The target is an exonuclease from Thermofilum, or possibly one domain of it: MATYTVIPVLHNTNSSQRVAEVARIAYGLGYNTLVLSRVYGPAAQVGIPEAQKLALRHNCNLIVLSDLPEVVELLRPNVILVAVPGKYGGRELSEVLKELEGKTSGGEASRIAVVFGGAEPGLSQKEMKTGELVHPDGVEEDIGSTGVAAVTLYLVARWLSLLRTRGATTREGV

The starting design is a minibinder of 69 residues: DDDTAYPKAFNLKIGGYIYRVLKINNHDKPVYLVDIIPEDDKKQDEKKRYWKKISEEEYKKLKELAKKQ

Predicted starting complex, target first:
């Protein structure tokens, strides 16, 4: 049975509000670890302390790193999904997630990093190529980085829930 | 399950600080990190918040200390 660990990564923001909002979304949806990459100014000075309080309250983790290469090196994810609005391209998230099920059914536990830009623009063309470019199903227009994070993480959380239901015989475990 | 959970974590309190200690399983061997968080929000402006890589030995010592709390 495949086991998935999904780690949201918020990259490139100076907005304390965005850091706090994404932290609330991630921990509230059941992700136990949030990674912040290249956060600066008010995001670092105000956002990180607020996110740390949320992480401690939820008994969750906050990891702060300088840039995406450090994130990849630390986490060594099997899969990197880069989430953007559909107008910027990418495959539908549901299609990519279904494909992952087919590829990991006989293998290792899968660590999936899900990367979001934290500004407009939040991700360079080079950074979009860090992983598989995806868009949340039905999201064509730019709904803001917090919006993309919320919708994407919700869809992934539902996918994880469905997998757990198919793999479990009771409500006892994860 | 938890052996593949990622990262594993615990807290301990030392002298007005919370030490959040992480074990991150890398494909080759684990990486261990500590973050030192002041309990008093007003002191956060005076302290750098940083991740510090620590050795497996340091991790084990912190883990034993956390068990005593």
């Amino acid at each position: 049975m495949a086991t998935y660990t999904v780690i949201p990564v918020l990259h490139n923001t100076n907005s304390s509000q965005r850091v706090a909002e994404v932290a609330r979304i991630a921990y509230g949806l059941g992700y136990n670890t949030l990674v912040l990459s290249r956060v600066y100014g008010p995001a670092a000075q105000v956002g990180i302390p607020e996110a740390q309080k949320l992480a401690l309250r939820h008994n969750c983790n906050l990891i702060v790193l300088s840039d995406l290469p450090e994130v990849v090196e630390l986490l060594r994810p099997n899969v990197i999904l880069v989430a953007v609005p559909g107008k910027y391209g990418g495959r539908e998230l549901s299609e990519v997630l279904k494909e992952l099920e087919g590829k990991t059914s006989g293998g290792e536990a899968s660590r999936i990093a899900v990367v979001f830009g934290g500004a407009e623009p939040g991700l360079s063309q080079k950074e979009m190529k860090t992983g598989e470019l995806v868009h949340p199903d039905g999201v064509e227009e730019d709904i803001g980085s917090t919006g993309v994070a919320a919708v994407t993480l919700y869809l992934v959380a539902r996918w994880l829930s469905l997998l757990r239901t198919r793999g479990a015989t009771t409500r006892e475990g994860v | 399950d938890d052996d593949t959970a990622y990262p594993k974590a615990f807290n301990l309190k030392i002298g007005g600080y919370i030490y959040r200690v992480l074990k991150i399983n890398n494909h080759d061997k684990p990486v261990y990190l500590v973050d030192i968080i002041p309990e008093d929000d007003k002191k956060q402006d005076e302290k750098k918040r940083y991740w510090k890589k620590i050795s497996e030995e340091e991790y084990k010592k912190l883990k034993e200390l956390a068990k005593k709390q």

The site combines the target's strand from N61 to L65 with neighbouring strands and helices. Binder strands 2 and 3 set nonpolar side chains against target L56, I63 and L74, while strand 1 meets target T33 and loops reach target P49 and R76. All structures and outcomes here are computed predictions rather than measurements, and real binding may differ. Each candidate makes one edit to the parent, the best binder so far.

What does Q44F do to the binder's affinity for the target? Predicted affinity falls sharply. The loop glutamine touches target P49, and the larger phenylalanine adds target A44, Q45 and I48. Some contacts form elsewhere too, but binder P7 leaves target T33, and binder R20 loses its hydrogen bonds to target N59 and N61. In this parent, making room for the ring may cost more than it returns.

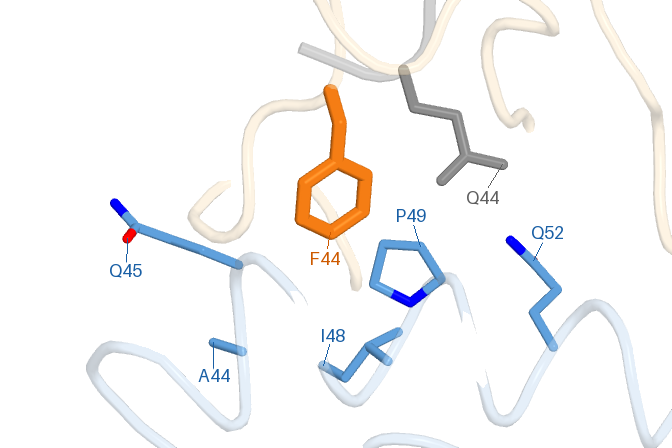
Q44F beside target I48 and P49, with the old side chain gray, the new one orange and target residues blue. In every panel, a dashed line is a polar contact in that particular model; the discussion ignores those that don't recur across predictions.

Would you agree that R49F makes a better binder than the parent? No, it is predicted to bind worse. This loop position trades arginine's contact with target P49 for an aromatic ring against target I48 and Q52. Despite gains elsewhere, hydrogen bonds from binder D35 to target Q52 and binder R20 to target N59 disappear, as does the contact with target T33, which may explain the decline.

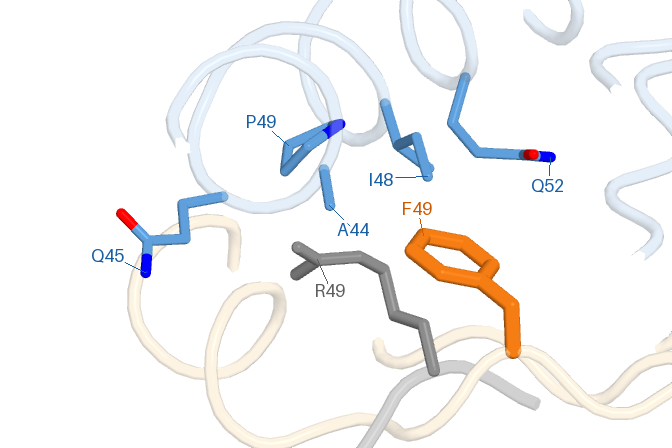
R49F with target I48, P49 and Q52.

With P7K, is binding tightened or loosened? Greatly loosened, by the look of the prediction. Proline in strand 1 rests on target T33, whereas the lysine candidate cannot be placed reliably on the target. A long, charged side chain may be a poor substitute for a compact, nonpolar one here.

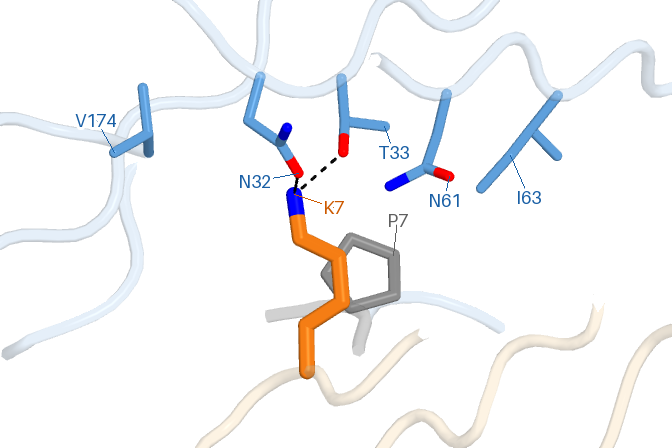
P7K near target T33, N61 and I63.

What verdict would you give I37V? Strongly unfavourable, with expected binding far lower. Isoleucine in strand 3 lies against Q52 and L56 on a target helix. Valine is only one carbon smaller, yet no dependable arrangement of the complex emerges, suggesting that isoleucine's full reach matters.

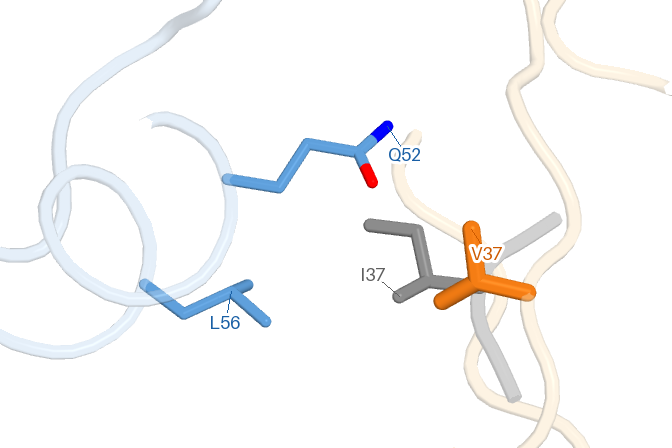
I37V laid onto the parent's pose, beside target Q52 and L56.

And the verdict on R49K? Highly detrimental to predicted binding. Lysine keeps the charge of the loop arginine that touches target P49, but the binder's placement becomes uncertain. Since phenylalanine also fares worse, arginine's particular shape and flat, charged tip may matter more than charge or bulk alone.

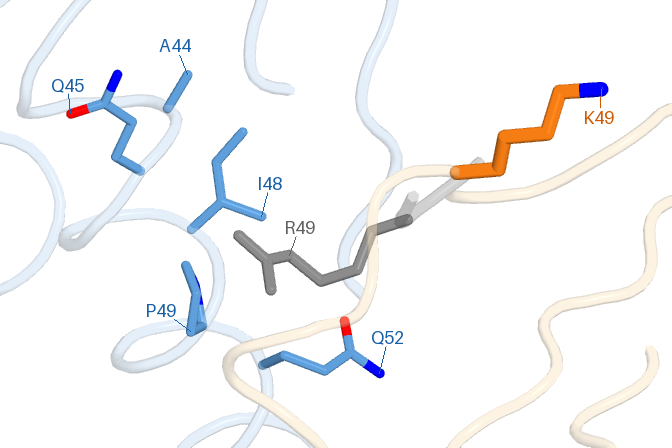
R49K alongside target I48, P49 and Q52.

How does P7I affect affinity? Predicted affinity increases, and this candidate becomes the parent. Isoleucine meets target T33 just as proline does, so the contacts alone do not explain the gain. Its branched, nonpolar side chain may fit threonine's methyl group better, and isoleucine generally suits a strand better than proline, which lacks a backbone NH.

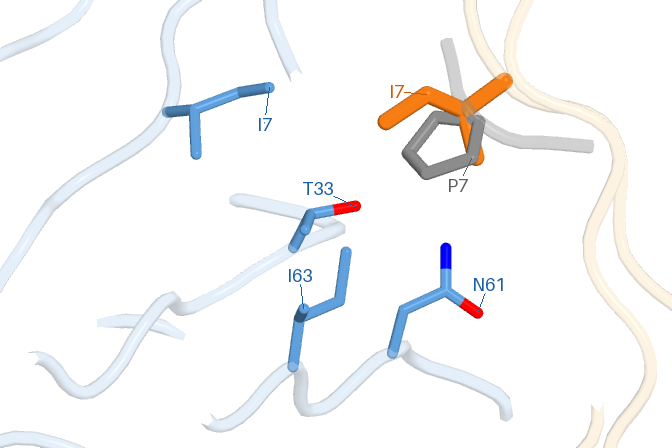
P7I with target T33, N61 and I63.

Is it fair to claim that L22N improves on this parent? No, modelled binding is worse. Leucine in strand 2 covers target N61 and I63. Asparagine still touches I63 and hydrogen-bonds to N61, but among other shifts, binder I37 leaves target L56 and binder Y50 leaves target V64. The new bond apparently cannot make up for the lost nonpolar cover.

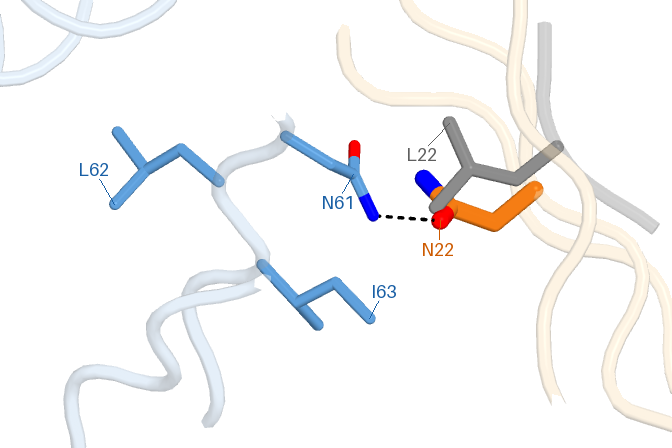
L22N beside target N61, L62 and I63.

Does A9L tighten or loosen binding? It loosens it greatly in the prediction. Alanine in strand 1 only grazes target N61, and with leucine there is no trustworthy bound structure. A light contact need not mean spare room, and the larger side chain may crowd the target.

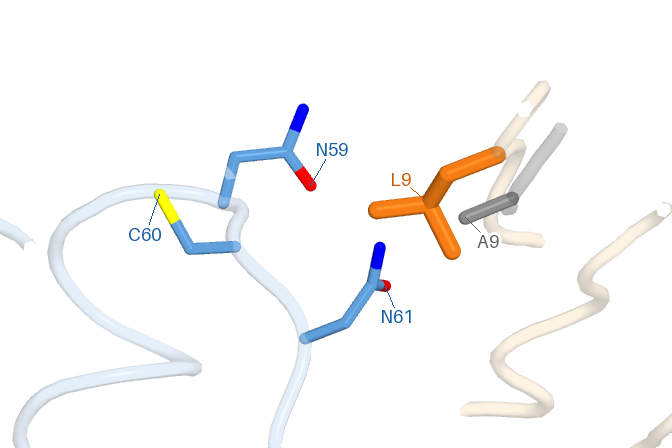
A9L near target N59, C60 and N61.

How would you judge H27Y for binding? Neutral, with predicted binding about level, so the parent stays. The loop histidine leans on target R76. Tyrosine keeps that contact, reaches target R111 and hydrogen-bonds to target N78. These additions bring no evident benefit, perhaps because such polar partners are equally well served by water.

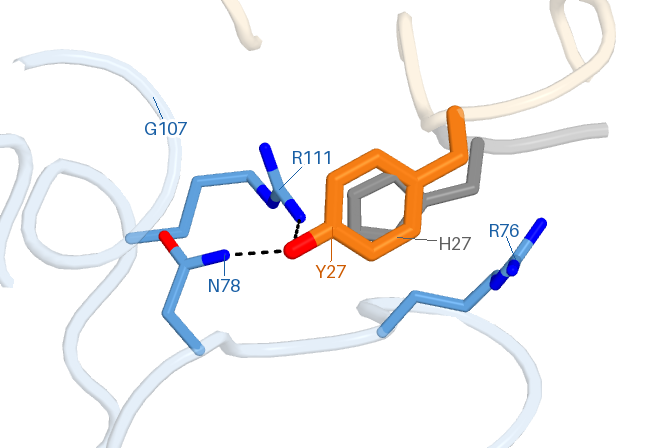
H27Y with target R76, N78 and R111.

Your verdict on Y50L? Neutral in the model, and the edit is not kept. The loop tyrosine touches target I48 and V64, while leucine makes no lasting contact with the target. The ring therefore seems to contribute little in this parent.

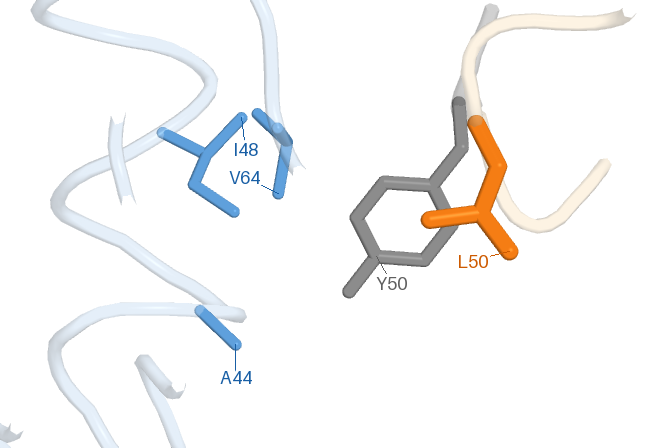
Y50L alongside target A44, I48 and V64.

What effect does R20M have on affinity? Computed affinity drops steeply. From strand 2, arginine hydrogen-bonds to target N59 and N61 and to the backbone of target N59 and C60. Methionine is also long, but its side chain cannot donate hydrogen bonds, a likely reason that the candidate finds no convincing position on the target.

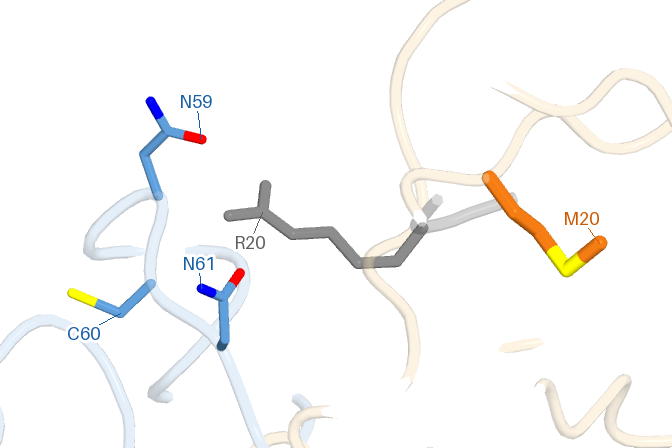
R20M laid onto the parent's pose, near target N59, C60 and N61.

Would you agree that N26Y binds better than the parent? No, it is expected to bind worse. The loop asparagine only brushes target L74 and R76, whereas tyrosine presses on both and hydrogen-bonds to the L74 backbone. However, binder V31, D35 and I37 lose contacts with target L74, Q52 and L56, respectively. The ring may gain its foothold at the expense of strand 3.

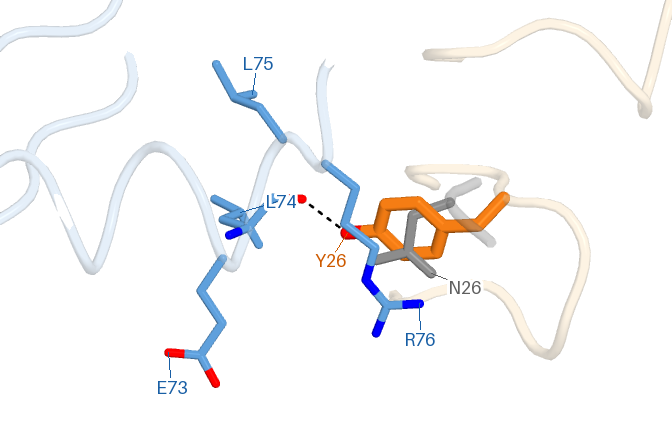
N26Y beside target L74 and R76.

With N26E, is the hold on the target tighter or looser? Much looser, according to the model. Glutamate touches target R76, but the opposite charges form no salt bridge. Although binder Y50 and W51 pick up contacts, binder R20 loses a bond to target N59, and packing is lost at target L56 and V64. Both larger replacements for N26 seem to disturb the fit farther away.

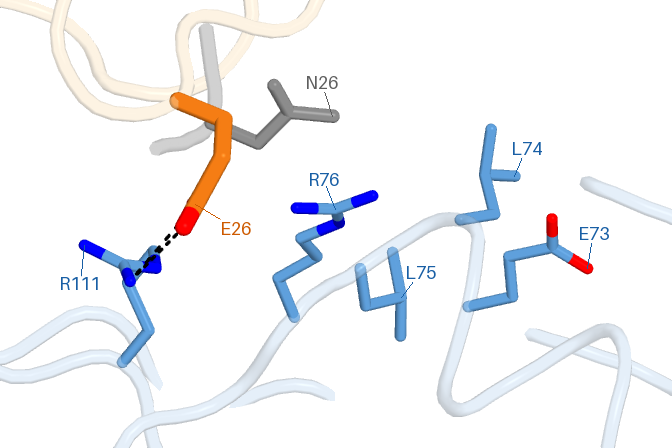
N26E with target L74, R76 and R111.

What verdict does D35Q earn? Neutral, since computed binding hardly moves, and the parent is retained. Aspartate in strand 3 hydrogen-bonds to target Q52, while glutamine merely skims target Q52 and L62. That bond appears dispensable, so its loss alone is unlikely to explain the earlier setbacks.

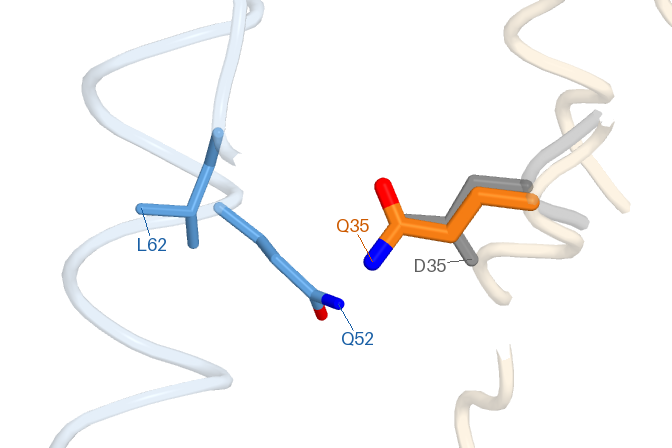
D35Q near target Q52 and L62.

And the verdict on W51S? Beneficial for predicted binding, and it joins P7I in the parent. The loop tryptophan spreads over target I63, V64 and L65 and hydrogen-bonds to the V64 backbone. Serine also bonds to that backbone and adds a hydrogen bond between the two main chains. Binder L33 now reaches target I63 and binder Y50 reaches target L65, though binder D35 and D41 let go of target Q52 and K53. The small side chain plausibly lets the loop settle closer to the target's strand.

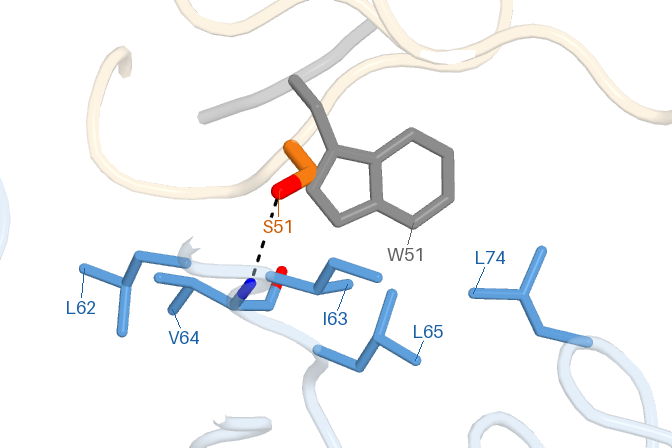
W51S alongside target I63, V64 and L65.

How does affinity respond to Y50I? There is no discernible change in the prediction, so tyrosine stays. It now lies along target V64, L65 and S66, and isoleucine keeps the contacts with V64 and L65. As with leucine earlier, this loop position seems to manage without an aromatic ring.

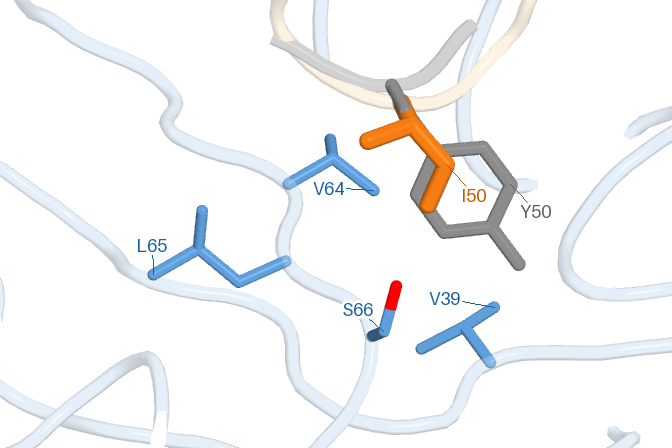
Y50I with target V64, L65 and S66.

Can R20K be called a better binder than the parent? No, it is predicted to be about equal and is not carried forward. Lysine loses the hydrogen bond to target N59 but keeps those to target N61 and the C60 backbone. Set beside methionine, this suggests that the strand 2 position needs a long, positively charged hydrogen-bond donor.

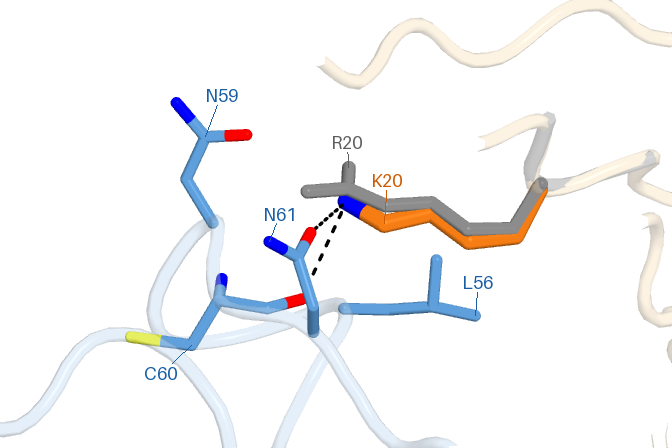
R20K beside target N59, C60 and N61.

With Q44F made in the parent carrying P7I and W51S, is binding tightened or loosened? Tightened, by the look of the prediction, and the edit is kept. Where glutamine touches only target P49, phenylalanine covers the nonpolar pair I48 and P49. Binder E46 gains contacts with target A44 and Q45, while binder R49 leaves target P49. This time the contact with target T33 and the hydrogen bonds of binder R20 survive. The earlier edits seem to let the interface accept the ring, though their separate roles in this cannot be told apart.

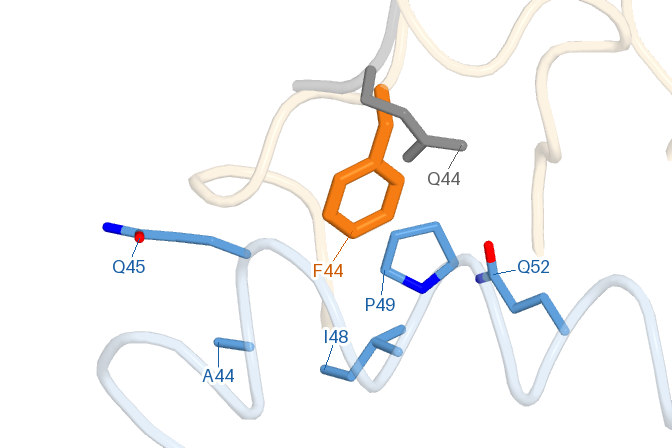
Q44F near target A44, Q45, I48 and P49.

The best design combines P7I, W51S and Q44F. Its interface is modelled with confidence, and it is predicted to bind far better than the start: DDDTAYIKAFNLKIGGYIYRVLKINNHDKPVYLVDIIPEDDKKFDEKKRYSKKISEEEYKKLKELAKKQ

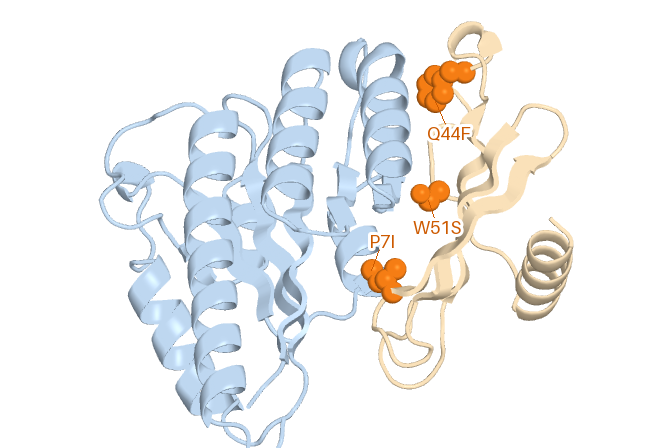
The final complex, with the target pale blue, the binder pale orange and side chains that differ from the start as orange spheres.

What, then, does this target want from a binder? The predictions favour a nonpolar strand face, with binder I7 on target T33, binder I18 and I37 on target L56, and binder L22, I24, V31 and L33 across target I63 and L74. Beside that face, they favour arginine or lysine at binder position 20 to bond with target N61 and the C60 backbone. In the binder's loops, a small serine at 51 suits the backbone of target V64, and phenylalanine at 44 suits target I48 and P49 once the other two edits are present. Binder positions 27, 35 and 50 tolerate the replacements tried.

The predictions argue against lysine at binder position 7, methionine at 20, asparagine at 22, extra bulk at 9 or 26 and a shorter side chain at 37. They also disfavour exchanging R49 for lysine or phenylalanine, at least in the starting design. Throughout, a new contact appears worthwhile only when the main packing and hydrogen bonds elsewhere remain in place.